Side-chain changes in an antibody Fv against a bacterial transposase IS200-like domain-containing protein

Target: MNKNFATNRRSIRLPGFDYSEYGYYFVTICTYNREPLFGEIINGKIKLNDAGRIVFDEWNNTANIRKNVELDIFTVMPNHFHAIIKINRPVGANTPNEDRAYINTPNEDRAYINTPNEDRAYINTPLQSPKNNLGAIIRGFKSATTTKINLLLNSPGVPVWQRNYYEHIVREEDELNNIRQYILENPHSWVRDENNPKNF

Starting Fv: VH: QVQLVQSGSELKKPGASVKVSCKASGYLYENDNMNWVRQAPGQGLEWMGWIDLVDDKPTYAQGFTGRFVFSLDTSVSTAYLQISSLKAEDTAVYYCARAGSVLSKEPTGGFTMDVWGQGTTVTVSS VL: DIQMTQSPSTLSASVGDRVTITCRASQSISFNLAWYQQKPGKAPKLLIYKADSLASGVPSRFSGSGSGTEFTLTISSLQPDDFATYYCQQTYSTIRTFGQGTKLEIK

Co-folded model of the target and the binder:
Amino acid sequence: MNKNFATNRRSIRLPGFDYSEYGYYFVTICTYNREPLFGEIINGKIKLNDAGRIVFDEWNNTANIRKNVELDIFTVMPNHFHAIIKINRPVGANTPNEDRAYINTPNEDRAYINTPNEDRAYINTPLQSPKNNLGAIIRGFKSATTTKINLLLNSPGVPVWQRNYYEHIVREEDELNNIRQYILENPHSWVRDENNPKNF
Amino acid sequence: QVQLVQSGSELKKPGASVKVSCKASGYLYENDNMNWVRQAPGQGLEWMGWIDLVDDKPTYAQGFTGRFVFSLDTSVSTAYLQISSLKAEDTAVYYCARAGSVLSKEPTGGFTMDVWGQGTTVTVSS
Amino acid sequence: DIQMTQSPSTLSASVGDRVTITCRASQSISFNLAWYQQKPGKAPKLLIYKADSLASGVPSRFSGSGSGTEFTLTISSLQPDDFATYYCQQTYSTIRTFGQGTKLEIK
């Protein structure tokens, strides 16, 4: 007999589904080949070009399309992007089993969707971990910015971003504040930034 | 914690100009917006627009694209609203309000006005 | 511009009452709605963002609900401090708009 077959109850918690994965994430996304596509640093401040403004506006739009995320500080650098994003628990936090993960109802006519479908996302998405939601946000952001920037530059098919991104979950208030300060000061310290490929 | 302190009340004649200041006691970061909101006597809140801190780009609501100018002086952490060719209908309380990034303890969903100045009364009378 | 319509314009209620205030958008704004409280002679104060998220320091007797075009602000048990004017604001469009306000008066 296997009491760990929590599938009949979802016995309150999924093994390996870490509810501590809600919270603040620090992300860094770099341009393809570290090309300085987004502007330049003048007197310790970013001066965005039109492509950089597209990146700035598209990141802000994430707050309008995703209910369970909140934008913290971010900066658009000439060849990379830093942001802190908070991923919240889904609505219903006052339910008695708010730490319970949902499973898809068997034998539904639902399509299993690899990309979010806003008309049907809630039927299929309650089982996604916070990390999977972050991946979808970043993919959507990269895709939208790539489309808009390539239209602006008349450069169809040219990559804008590297394929991967850096992510780090932030668990301590002191660390969060240190990262916020790093992001704030990043334009000022660009010349000496260890992430600037020109300093390798 | 960010606080916004606005300049004092102004009494002006029609045709004059006024410049309302809004000084931040904390930081104004590049992903913040400084909003301006008007409230005429006995009336509701009216969003006038904002200025983006990243590139000082103003956005004006319809009806505020002429005589109203938003500006920033980041060296003194101060936003300004200038109203030229004042009319009696400009009599109102003018608020500044920050929306965006939080080096307060909580992100509050950028784009909502979570920190407000105390308001500046501008009275235009002949 | 997206028009925001509040109802009622004025509401009389007593301490301890449960009240609801509604806000209707002229088009879908998804969850992009904020609620503000303003007392006479004071700046507005943010209460709720993203339709149902309580701002920091706001008492739990305040709650928001809705999506799309219909939204409500509920105060579950009125306190003397809650008599004020309430405004909704859409945060969907770059051009923000407020509702006309609902004045909550003591009966």

The heavy chain starts out against the target's Arg53, Phe56, Ile73 and Phe74, and the light chain along Asn64 to Glu70. Fv residues are labelled heavy or light and numbered sequentially along each chain; unlabelled residues are the target's. All structures and binding effects here are computed, not measured. Each round modifies the incumbent, the best design so far.

1. The heavy Lys57→Trp variant's predicted affinity sinks far below the incumbent's. This CDR-H2 lysine only grazes Arg53, and the variant has no reliable pose. Replacing a positive charge beside arginine sounds helpful, but the rigid indole may not fit.

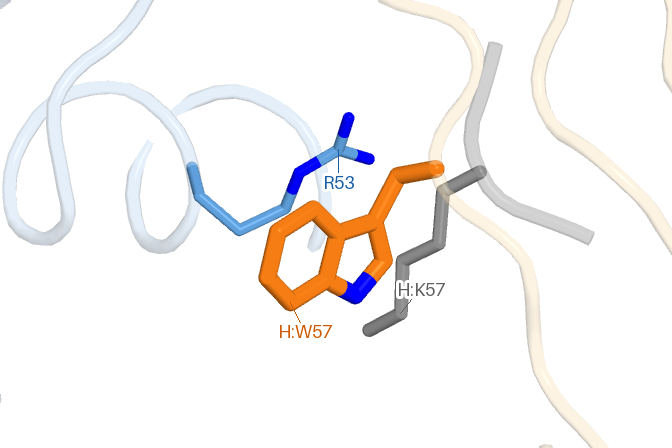
Heavy Lys57→Trp by Arg53, with the old side chain gray, the new one orange and target residues blue. Only one of the repeated predictions is pictured each time, with dashes for its possible hydrogen bonds; some don't hold up in repeat predictions, and the text doesn't count them.

2. The model says heavy Lys105→Gly leaves the interface about as strong as before. In CDR-H3, a salt bridge to Glu173 gives way to a backbone hydrogen bond with Tyr24. The bridge seems expendable, or the new bond compensates. The incumbent stays.

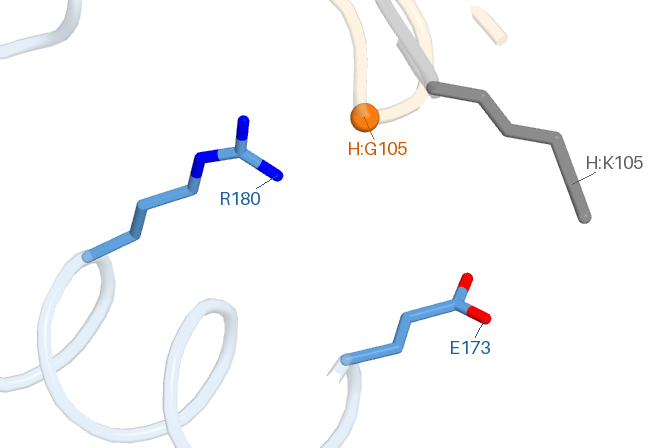
Heavy Lys105→Gly with Glu173 and Arg180.

3. With heavy Lys105→Ile and light Tyr49→Asn, the predicted hold is much looser than the incumbent's, and no pose is dependable. The lysine pairs with Glu173, while the framework tyrosine both packs against and hydrogen-bonds to Glu70. Since glycine is tolerated at heavy 105, the tyrosine is the likelier loss, though isoleucine could do its own damage.

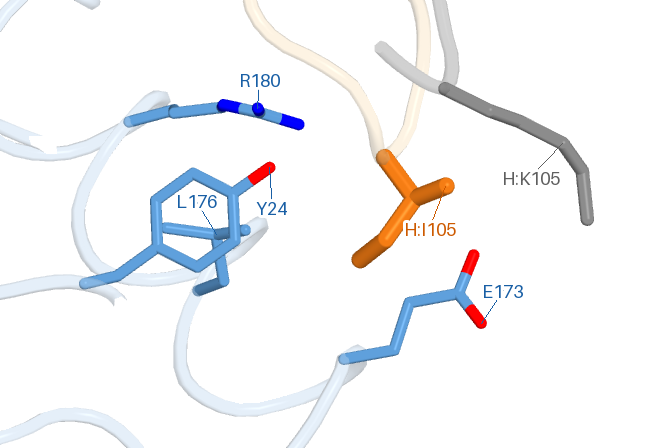
Heavy Lys105→Ile with Tyr24, Glu173, Leu176 and Arg180.

4. The light Lys50→Tyr variant, modelled with the target, is seemingly a far weaker binder and has no settled pose. This CDR-L2 lysine hydrogen-bonds to the backbone of Arg66 and Val69, and through its own backbone to Lys67. A flexible ammonium tip can serve several carbonyls at once, which tyrosine probably cannot imitate.

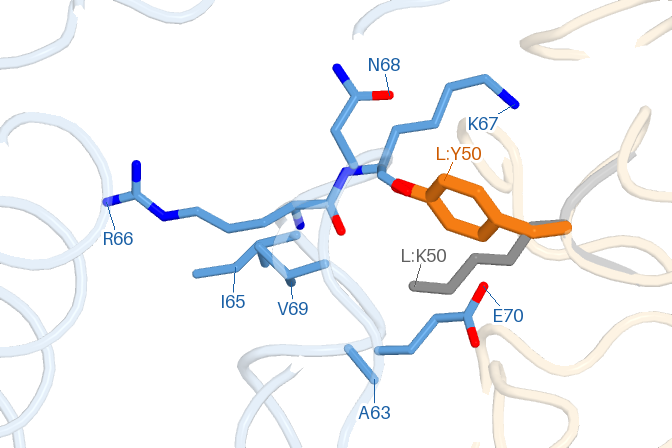
Light Lys50→Tyr, overlaid on the earlier pose, with Ala63 and Ile65 through Glu70.

5. Heavy Thr108→Tyr probably lowers affinity. The CDR-H3 threonine just brushes Glu70, and the variant's placement is uncertain. Contacts explain little here, though a ring might crowd the loop.

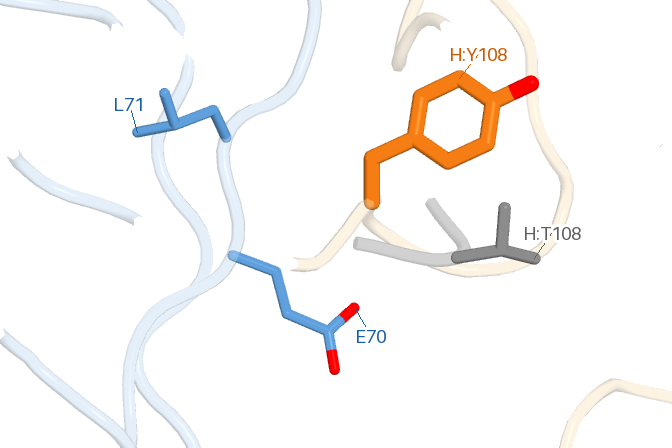
Heavy Thr108→Tyr, overlaid on the earlier pose, with Glu70 and Leu71.

6. The model says heavy Tyr29→Gly with light Asp52→Arg greatly weakens the interface, leaving no trustworthy pose. Glycine removes a CDR-H1 ring resting on Ile73 and Leu184, and arginine puts a like charge where aspartate forms a salt bridge with Lys67. Either could be responsible.

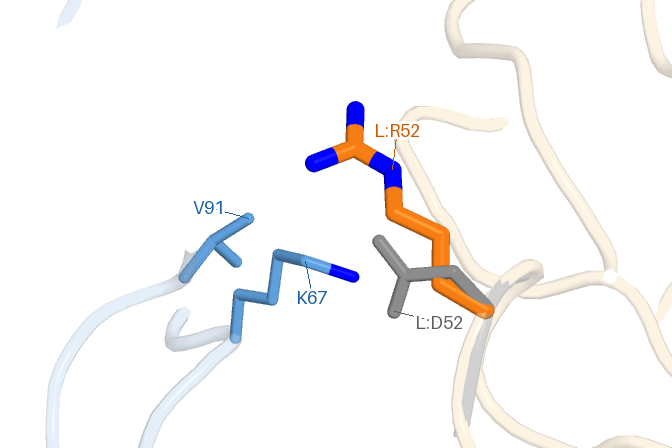
Light Asp52→Arg, overlaid on the earlier pose, with Lys67 and Val91.

7. Judged against the incumbent, heavy Ser104→Thr with light Phe31→Met has a far looser predicted hold and no clear pose. The serine hardly reaches Arg180, whereas the CDR-L1 phenylalanine lies across Asn64, Ile65, Arg66 and Lys67. Methionine may be a poor substitute for that flat surface, but neither change is isolated.

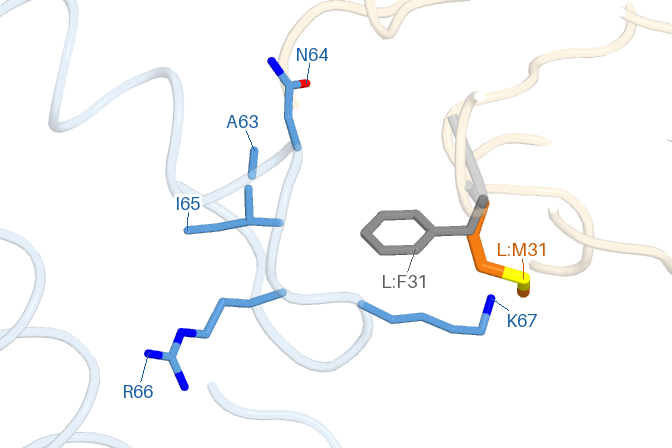
Light Phe31→Met, overlaid on the earlier pose, with Ala63 through Lys67.

8. Modelled in complex, heavy Ser101→Thr with light Ser53→Tyr is seemingly a stronger binder and becomes the incumbent. Heavy 101 goes from skimming Ile73 to packing on Asp72. Light 53, previously without a steady contact, now packs against Lys67, Asn88 and Val91 and hydrogen-bonds to Asn68 and the Lys67 backbone. A ring with a polar tip plausibly suits this mixed surface, though the two changes share the credit.

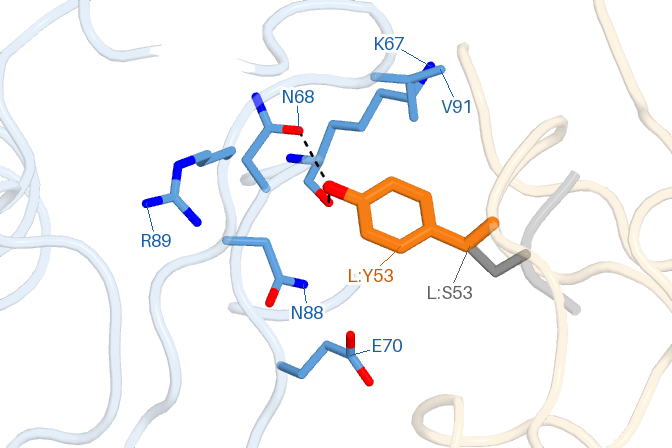
Light Ser53→Tyr with Lys67, Asn68, Glu70, Asn88, Arg89 and Val91.

9. The heavy Asn31→Gln variant's affinity probably rises above the incumbent's, and it is carried forward. In the incumbent, this CDR-H1 asparagine packs on Phe56 and Phe74. Glutamine keeps both, adds Ile73 and hydrogen-bonds to the backbone of Asp72 and Phe74, so the extra methylene apparently brings its amide within better reach of the strand. Meanwhile light Tyr53 gains contact with Glu70 and a hydrogen bond to Asn88, while it and light Asp52 leave Val91.

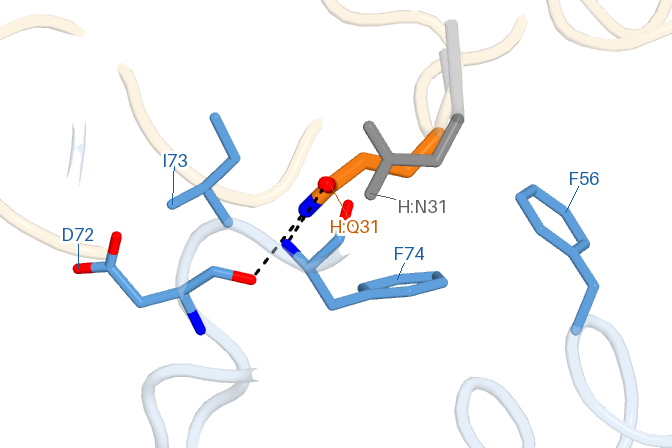
Heavy Asn31→Gln with Phe56, Asp72, Ile73 and Phe74.

10. The model says light Ser30→Ile with light Phe31→Asp sharply weakens the interface, and it finds no convincing pose. The serine has no lasting contact, so suspicion again falls on losing the ring over Asn64 to Lys67. Nearby positive charges evidently do not let aspartate rescue this pair.

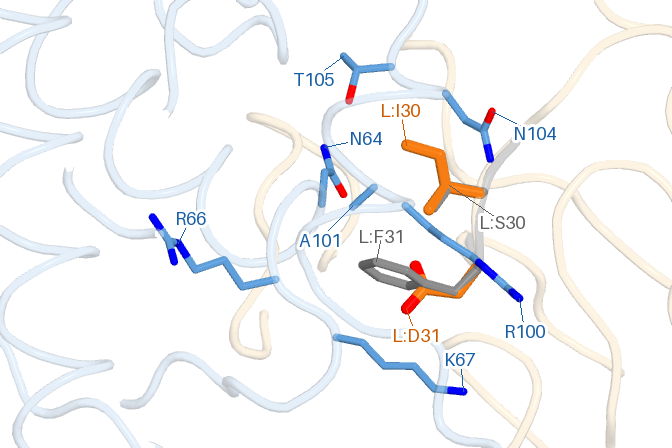
Light Phe31→Asp and Ser30→Ile, overlaid on the earlier pose, with Asn64, Arg66, Lys67 and Arg100.

11. With heavy Val54→Ile, the predicted hold is firmer, and this variant takes over as incumbent. Both CDR-H2 side chains pack on Leu48 and Phe56, so the added carbon presumably fills the same hydrophobic patch more snugly. The heavy Lys105 salt bridge to Glu173 disappears, another sign that it is optional.

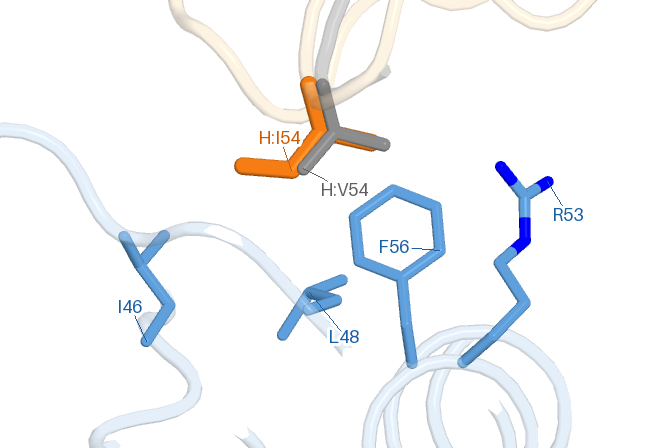
Heavy Val54→Ile with Ile46, Leu48, Arg53 and Phe56.

12. The heavy Gln31→Val variant models as a much weaker binder. Only packing on Phe74 survives, without Phe56, Ile73 or either backbone hydrogen bond. Elsewhere, heavy Val102 leaves Asp72, light Tyr53 rearranges and the Glu173 salt bridge returns. Valine likely lacks both the reach and the polar end this spot favors.

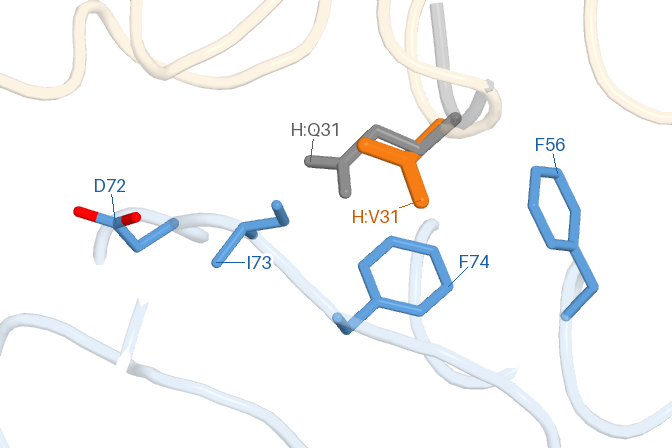
Heavy Gln31→Val with Phe56, Asp72, Ile73 and Phe74.

13. With light Tyr49→Asn and light Tyr53→His, affinity probably falls far below the incumbent's, and the pose is unresolved. Both tyrosines pack on Glu70; light Tyr49 also hydrogen-bonds to it, and light Tyr53 extends to Lys67, Asn88 and Val91. The shorter replacements may not span those gaps, but their effects cannot be separated.

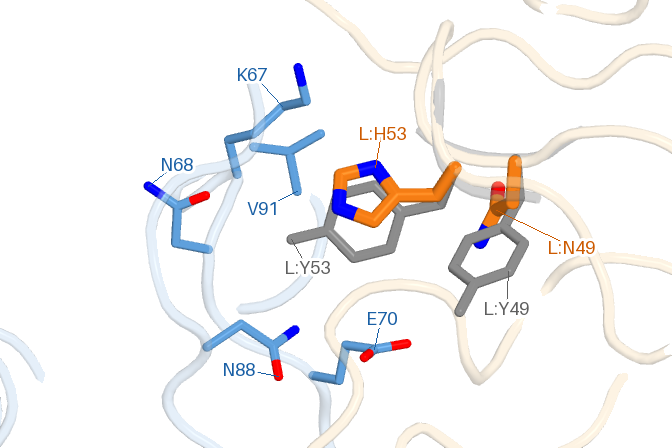
Light Tyr53→His and Tyr49→Asn, overlaid on the earlier pose, with Lys67, Asn68, Glu70, Asn88 and Val91.

14. The model says heavy Tyr29→Phe weakens the interface severely. Tyrosine packs on Ile73 and Leu184, yet phenylalanine keeps no steady contact. Heavy Thr101 and Lys105 also lose hydrogen bonds involving Asp72 and Arg180, respectively. The hydroxyl may help position the ring, but it has no evident target partner, so the contacts leave this sensitivity unexplained.

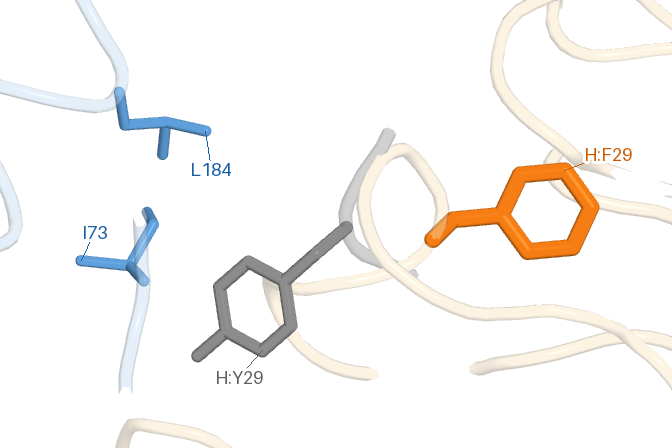
Heavy Tyr29→Phe with Ile73 and Leu184.

15. Judged against the incumbent, heavy Gln31→Met with light Tyr53→Arg has a far looser predicted hold and no credible pose. Methionine has glutamine's reach but lacks the amide that bonds to the Asp72 and Phe74 backbone. Arginine replaces the ring on Lys67 with a like charge. Both are plausible liabilities.

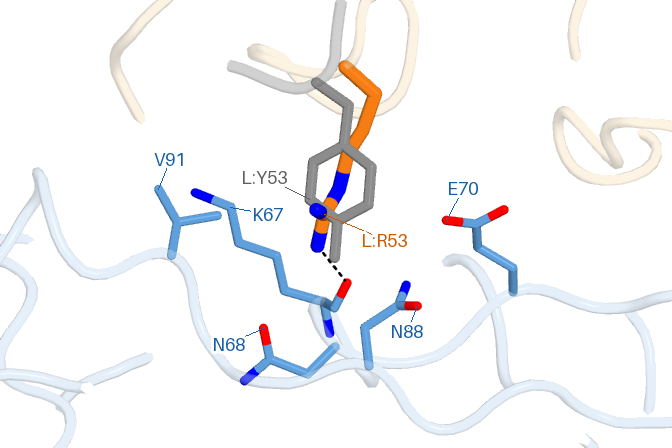
Light Tyr53→Arg with Lys67, Asn68, Glu70, Asn88 and Val91.

16. Modelled with the target, heavy Gly109→Tyr with heavy Phe111→Gln is seemingly a far weaker binder. Glycine grazes Glu70, and tyrosine finds no stable contact. Phenylalanine packs on Asn60, whereas glutamine merely brushes Asn60, Ala63 and Asn64. Heavy Thr101 and Val102 also lose contacts at Leu71 and Asp72, suggesting that one or both changes unsettle CDR-H3.

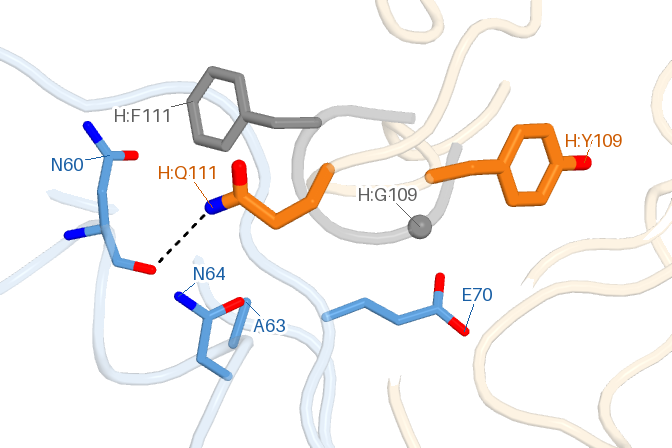
Heavy Phe111→Gln and Gly109→Tyr with Asn60, Ala63, Asn64 and Glu70.

The best design overall comes from round 11, combining heavy Asn31→Gln, Val54→Ile and Ser101→Thr with light Ser53→Tyr. It is predicted to bind far better than the start, with a confidently modelled interface.

Final Fv: VH: QVQLVQSGSELKKPGASVKVSCKASGYLYEQDNMNWVRQAPGQGLEWMGWIDLIDDKPTYAQGFTGRFVFSLDTSVSTAYLQISSLKAEDTAVYYCARAGTVLSKEPTGGFTMDVWGQGTTVTVSS VL: DIQMTQSPSTLSASVGDRVTITCRASQSISFNLAWYQQKPGKAPKLLIYKADYLASGVPSRFSGSGSGTEFTLTISSLQPDDFATYYCQQTYSTIRTFGQGTKLEIK

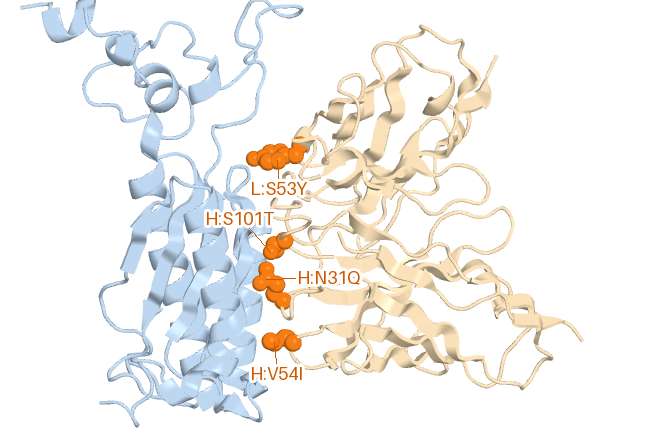
The final complex, with the target pale blue, the Fv pale orange and side chains that differ from the start as orange spheres.

So what does this target want? On the heavy side, the predictions favor glutamine at 31 to reach the Asp72 to Phe74 backbone, isoleucine at 54 against Leu48 and Phe56, and specifically tyrosine at 29 over Ile73 and Leu184. Heavy Thr101 by Asp72 and Phe111 on Asn60 are supported only by paired changes. Heavy Asp52 and Asp55 form salt bridges with Arg53 but are untested.

On the light side, the predictions favor lysine at 50 to bond to the backbone of Ala63, Arg66 and Val69. With less certainty, since these positions change only in pairs, they favor phenylalanine at 31, tyrosines at 49 and 53 around Glu70, and aspartate at 52 opposite Lys67.

The modelled gains come from modest extensions of existing contacts and from a pair that includes a new tyrosine contact. The predictions argue against removing the interface's aromatic rings, giving up side chains that bond to target backbone, or adding large rings at heavy 57 and 108. The salt bridge to Glu173 appears dispensable.